Engineer: The target is holo-[acyl-carrier-protein] synthase from Lentisphaerota, the enzyme that attaches phosphopantetheine to acyl carrier protein. Its site is a largely helical surface bordered by a loop, and the binder is a 64-residue minibinder.

Target: MIIGTGIDIVELERFRRSIERYGKHFLDHVFSAEEQARAPASDIGRLNYFAGRWAAKEAVAKVLGTGICAQCAWTDIVLCNRQCGKPVVELYGSGAETARALGIVRIHVSISHERNYACAVAIGEGV

Starting binder: SIDYRKDELIALEYLFDRTIAWLERNGKDMSEEEKSARLDELASEFMGLDPDEAVKAVDELNKQ

Co-folded model of the target and the binder:
């Protein structure tokens, strides 16, 4: 059963400017150390990686119906890679509690990039 | 409409800009390392709040 859906799109140039202005402060607030360590080395690869995962976290927060707030912080939503390299979402803290209360047992995400944008879709699955 | 509250990237930029501005005005006795650590501390506090509460907190900081 589909409990909720979310979609988000972010303009890469806006995202680049935020990284450039705020640097590691910005990244530390949104992404775990593990997520940051997995980023590609190249400037464009790194930009696409973070922008895509930002959009994914926004999409997941929409599935929960909360947005980013006290009930679901940025770092409560962690994107990992599985064996095939596909992004997988794990929820922690208040974000996990919120998903459980909604009857969500899995969250599926897909990330896509275009020259000027990154976007993501999330689907919350229940029993 | 209050579009900046619906755009999480704009909200984060506002919080960082206002906190950095406060540190530039009030942190002249602080090293760059001290300012950087303080920015991280304040940003963590603000982003632990709901967006409206975070904006209020950073605006209250700037009244000091």
């Amino acid at each position: 059963m589909i409990i909720g859906t979310g979609i988000d799109i972010v303009e890469l140039e806006r995202f680049r400017r935020s990284i450039e202005r705020y640097g590691k402060h910005f990244l530390d607030h949104v992404f775990s150390a593990e997520e940051q360590a997995r980023a590609p080395a190249s400037d464009i690869g790194r930009l696409n990686y973070f922008a895509g995962r930002w959009a994914a976290k926004e999409a997941v927060a929409k599935v929960l119906g909360t947005g980013i707030c006290a009930q679901c912080a940025w770092t409560d939503i962690v994107l990992c890679n599985r064996q095939c390299g596909k992004p997988v979402v794990e929820l922690y803290g208040s974000g996990a509690e919120t998903a459980r209360a909604l009857g969500i047992v899995r969250i599926h995400v897909s990330i896509s990039h275009e020259r000027n944008y990154a976007c993501a879709v999330a689907i919350g699955e229940g029993v | 409409s209050i579009d900046y509250r619906k755009d999480e990237l704009i909200a984060l930029e506002y919080l960082f800009d206002r906190t950095i501005a406060w540190l530039e005005r009030n942190g002249k006795d602080m090293s760059e390392e001290e300012k950087s650590a303080r920015l991280d501390e304040l940003a963590s506090e603000f982003m632990g709040l709901d967006p409206d509460e975070a904006v209020k907190a950073v605006d209250e900081l700037n009244k000091q």

Analyst: Every structure here, and every gain, loss or lack of change, is computed rather than measured. Each design mutates the best binder so far, the template, and is compared with it.

Engineer: What does p.Asp40Thr do in the binder's second helix?

Analyst: The starting binder has no reliable placement on the target, so its contacts, including those of Asp40, are unknown. The mutation is predicted to impair binding. Thr40 cannot be placed either, leaving the cause open.

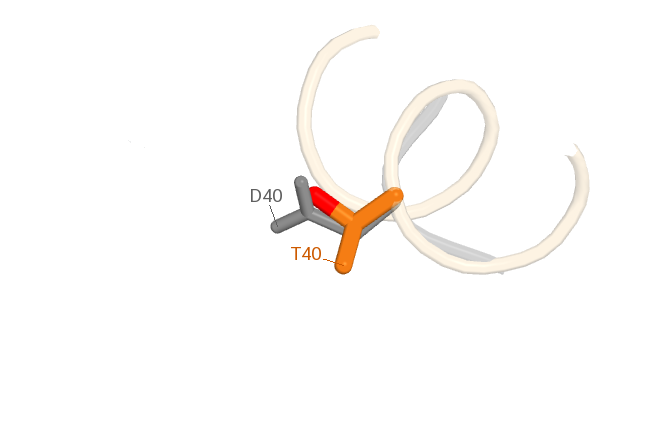
Overlay for p.Asp40Thr, with the old side chain gray and the new orange; target residues, otherwise blue, are too distant to appear. Only one of the repeated predictions is pictured each time, with dashes for its possible hydrogen bonds; some don't hold up in repeat predictions, and the text doesn't count them.

Engineer: And p.Gly48Ile, further along that helix?

Analyst: Gly48 has no known partner. Predicted binding is about the same, so the template stays. Ile48 makes a backbone-to-backbone hydrogen bond with target Ala70, which needs no particular side chain.

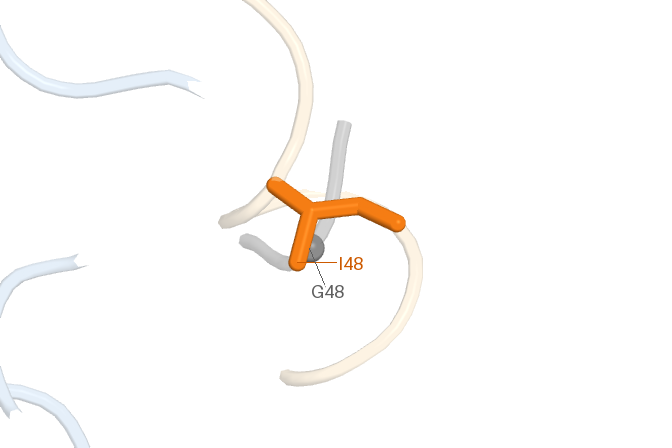
Close-up of p.Gly48Ile, with no target residue near enough to draw.

Engineer: What about p.Asp40Ala?

Analyst: This removes a carboxylate whose partners are undefined, and it is a predicted loss. No dependable structure explains why.

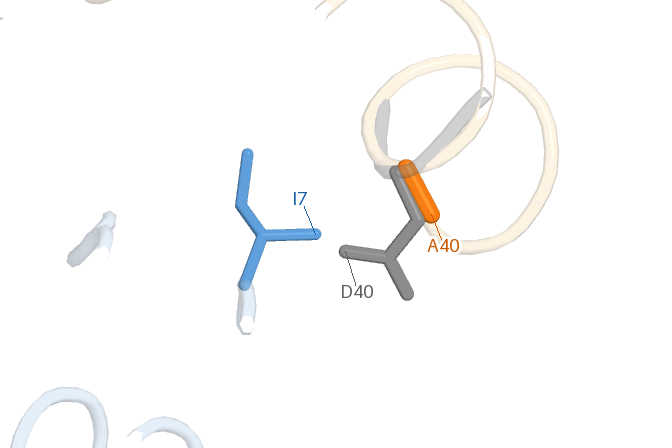
Overlay for p.Asp40Ala, with target Ile7.

Engineer: How does p.Glu13Met + p.Asp40Asn fare?

Analyst: Each helix gives up an acid with unknown contacts. The modelled interaction gets weaker. Placement remains uncertain, and the two effects cannot be separated.

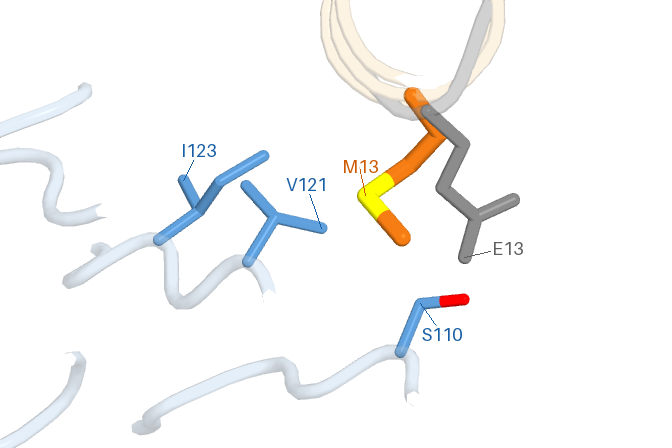
Overlay for p.Glu13Met, with target Ser110, Val121 and Ile123.

Engineer: And p.Met47Leu, in the second helix?

Analyst: Met47's neighbours are uncertain, and the prediction is essentially unchanged. Both residues are hydrophobic, but there are no trustworthy contacts to interpret. Methionine stays.

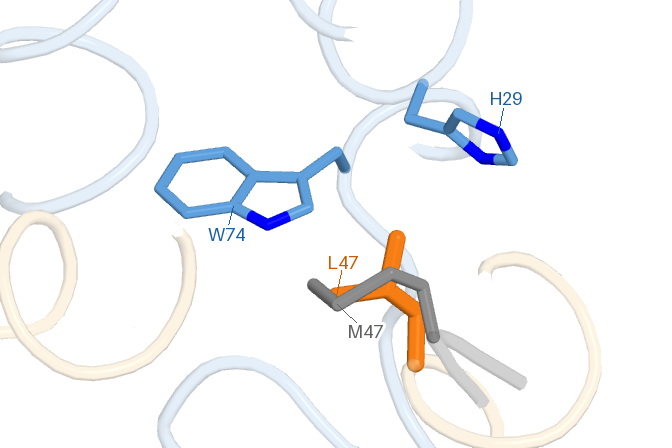
Close-up of p.Met47Leu, with target His29 and Trp74.

Engineer: What comes of p.Asp17Thr, in the first helix?

Analyst: Asp17 also lacks defined contacts. This design is a poorer predicted binder, too uncertainly placed to show why.

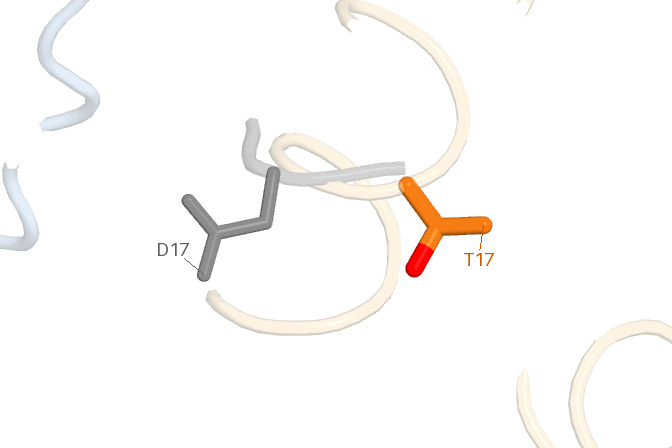
Overlay for p.Asp17Thr, with no target residue in range.

Engineer: What about a larger hydrophobic residue, p.Asp40Leu?

Analyst: Asp40's surroundings are still unresolved, and the design is expected to be a weaker binder. Its docking is uncertain too, though losses with such different replacements suggest the aspartate itself matters.

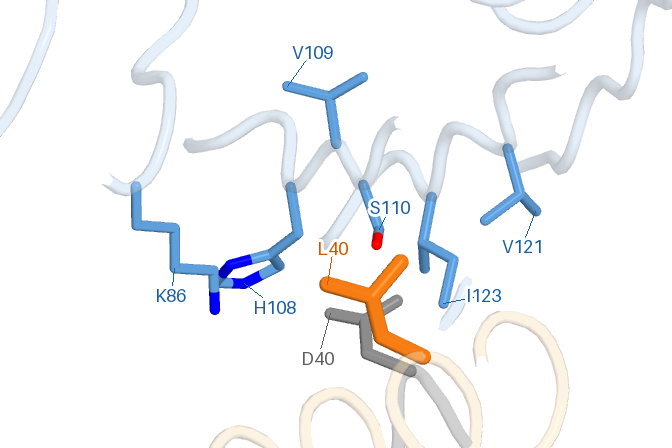
Overlay for p.Asp40Leu, with target residues including Lys86, His108 and Ser110.

Engineer: And p.Leu12Ile + p.Asp50Glu?

Analyst: Leu12 is in the first helix and Asp50 in a loop, neither with known partners. These conservative changes are predicted to be roughly neutral together. They yield no settled placement, and neither is kept.

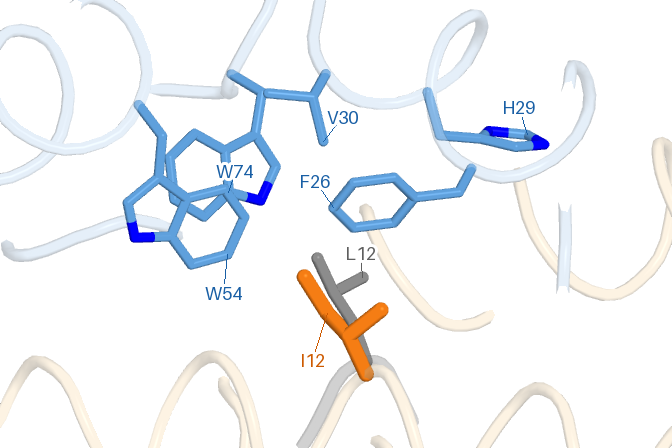
Close-up of p.Leu12Ile, with target residues including Phe26, Trp54 and Trp74.

Engineer: How about p.Glu8Asn + p.Leu12Ile?

Analyst: Both old residues are in the first helix, without defined contacts. The pair is predicted to improve binding and becomes the template. Asn8 lies against target Trp54, Glu58 and Trp74 and hydrogen-bonds to Glu58, while Ile12 nestles among target Phe26, Trp54 and Trp74. Replacing an acid with an amide beside Glu58 plausibly removes repulsion, although Asn8 is never tested alone.

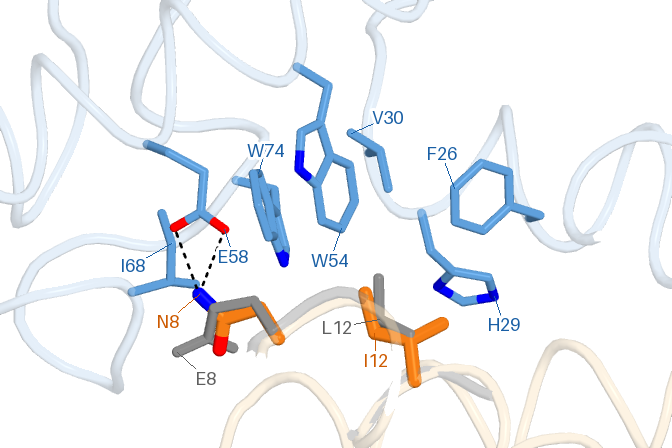
Close-up of p.Glu8Asn + p.Leu12Ile, with target residues including Phe26, Trp54, Glu58 and Trp74.

Engineer: What does p.Leu39Pro do?

Analyst: Leu39, in the second helix, rests against target His25. The result is a large predicted loss, and the binder no longer docks reliably. Proline lacks the backbone amide hydrogen a helix uses, so it probably distorts this one.

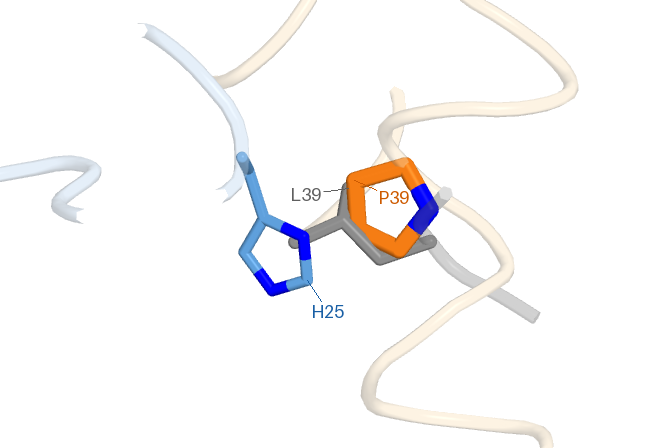
Close-up of p.Leu39Pro, with target His25.

Engineer: And p.Ile10Ala?

Analyst: Ile10, in the first helix, only grazes target Arg14. The modelled interaction gets much stronger, and Ala10 joins the template. It grazes Arg14 too, so contacts do not explain the gain. Alanine's greater preference for helices may steady this segment.

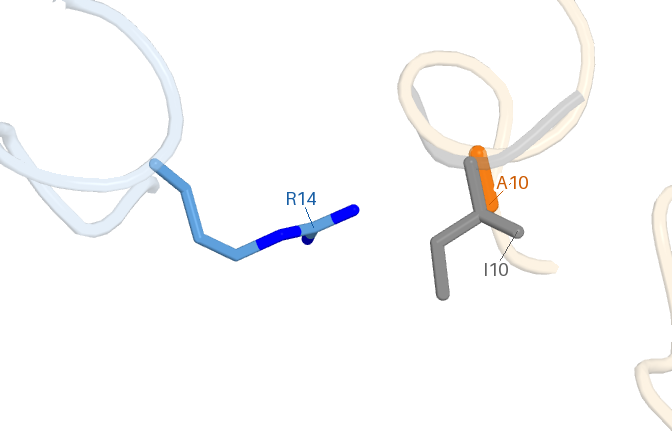
Close-up of p.Ile10Ala, with target Arg14.

Engineer: What happens with p.Glu13Lys?

Analyst: Glu13 hydrogen-bonds to target Ser18 and leans on target Tyr22, with which it also shares a backbone hydrogen bond. The design is a far poorer predicted binder, without a dependable placement. Lysine cannot accept hydrogen bonds as a carboxylate does, and nearby target arginines may repel it.

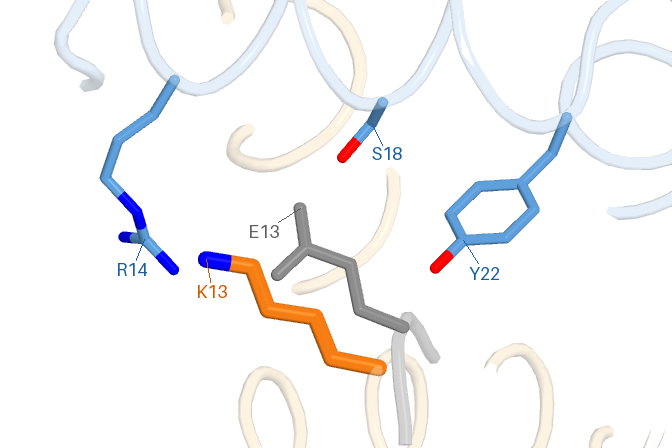
Overlay for p.Glu13Lys, with target Arg14, Ser18 and Tyr22.

Engineer: And p.Asn8Arg?

Analyst: Asn8 sits against the target's Trp54 and Trp74 and bonds to its Glu58. Arginine is predicted to impair binding greatly. Yet it keeps those neighbours, forms a salt bridge with Glu58, and touches target Ile68, hydrogen-bonding to its backbone. The contacts do not account for the loss; perhaps burying a long, charged side chain costs more than they repay.

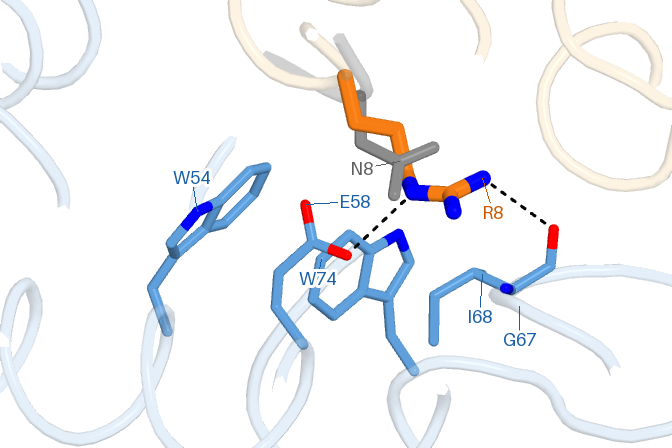
Close-up of p.Asn8Arg, with target residues including Trp54, Glu58, Ile68 and Trp74.

Engineer: How does p.Glu13Tyr + p.Asp17Val fare?

Analyst: Glu13 engages target Ser18 and Tyr22. One helical turn along, Asp17 forms a salt bridge with target Arg21 and both touches and hydrogen-bonds to Tyr22. The modelled interaction gets much weaker, and docking becomes uncertain. Losing this polar network is the likely cause, though neither mutation can be blamed alone.

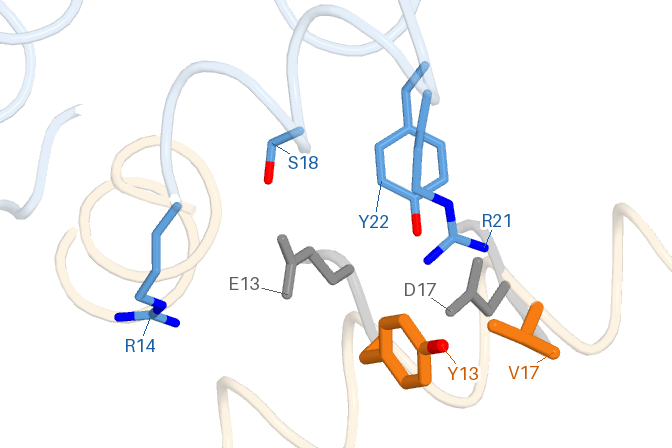
Overlay for p.Glu13Tyr + p.Asp17Val, with target Arg14, Ser18, Arg21 and Tyr22.

Engineer: What about p.Leu39Val + p.Asp50Asn?

Analyst: Leu39 meets target His25, while Asp50 brushes target Cys69 and Ala70. This is expected to be a much weaker binder. Val39 still meets His25, and Asn50 skims target Ile68 and Cys69. Binder Gly48 gains a backbone hydrogen bond with Ala70, but binder Ile20 leaves target Tyr22, and binder Asp40 comes near the like-charged target Asp28. That shift may explain the loss, and either mutation could cause it.

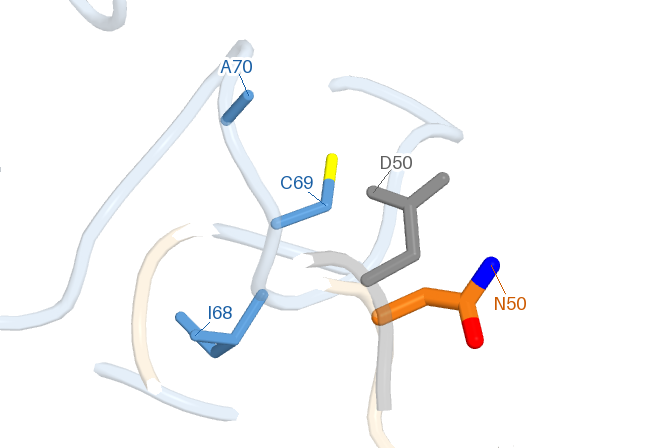
Close-up of p.Asp50Asn, with target Ile68, Cys69 and Ala70.

Engineer: And p.Asp50Lys?

Analyst: Asp50 has only that light touch on the target loop. Reversing its charge is a predicted loss, although Lys50 settles against target Cys69 and binder Gly48 again bonds to target Ala70. Those added contacts leave the result unexplained.

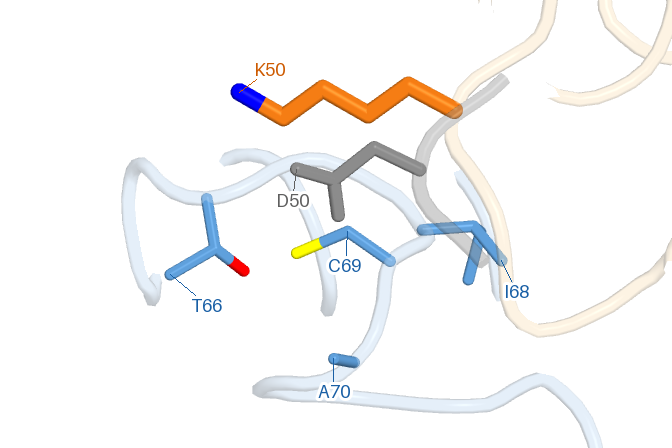
Close-up of p.Asp50Lys, with target Thr66, Ile68, Cys69 and Ala70.

Engineer: What does p.Ala43Ile do?

Analyst: Ala43, in the second helix, lies against target His29. The mutation is a predicted gain and enters the template. Ile43 keeps that contact, and binder Met47 now reaches target Trp74. The larger side chain probably fills this part of the interface more snugly.

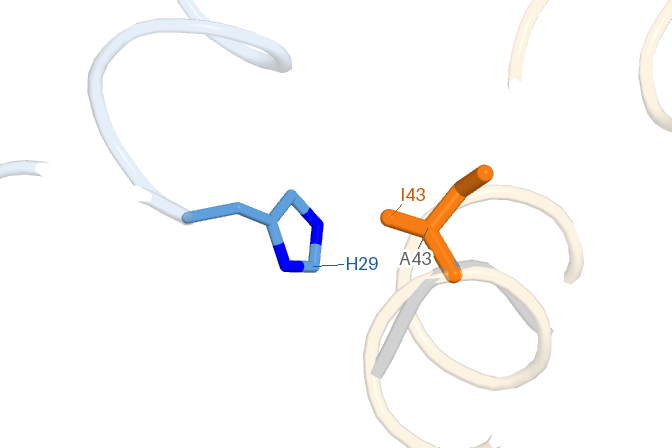
Close-up of p.Ala43Ile, with target His29.

Engineer: Which design is best overall?

Analyst: The one carrying p.Glu8Asn + p.Ile10Ala + p.Leu12Ile + p.Ala43Ile. It is a far better predicted binder than the start, with a confidently modelled interface.

Its sequence: SIDYRKDNLAAIEYLFDRTIAWLERNGKDMSEEEKSARLDELISEFMGLDPDEAVKAVDELNKQ

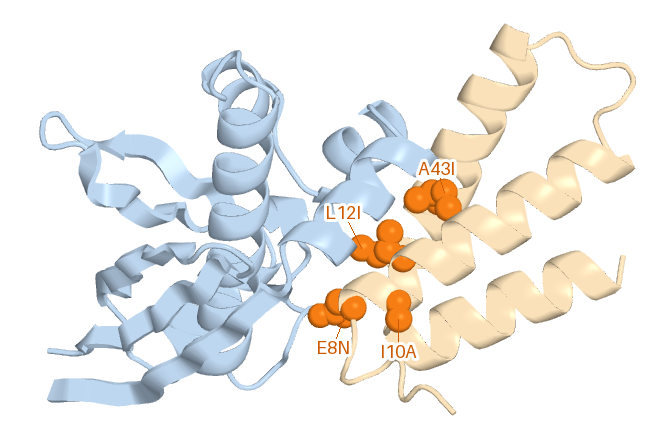
The final complex, with the target pale blue, the binder pale orange and side chains that differ from the start as orange spheres.

Engineer: So what does this target want from a binder?

Analyst: The predictions favor a first helix with a hydrophobic face, where binder Leu9, Ile12, Phe16 and Ile20 together cover target Phe15, Tyr22, Phe26, Trp54 and Trp74. They favor a compact, neutral amide at binder position 8, beside target Glu58, and a small alanine at position 10. Acids suit the adjoining polar surface: binder Asp7, Glu13 and Asp17 pair with target Arg14, Ser18 and Arg21, respectively.

On the second helix, they favor hydrophobic Leu39, Ile43 and Met47 over the target's His25 and His29, with binder Ser36 hydrogen-bonding to the former and Asp40 to both. Binder Asp50 adds a hydrogen bond to the backbone of target Ala70.

They disfavor replacing the binder's acids at 13, 17, 40 and 50, putting proline at 39, or putting arginine at 8, where extra contacts come with much weaker predicted binding.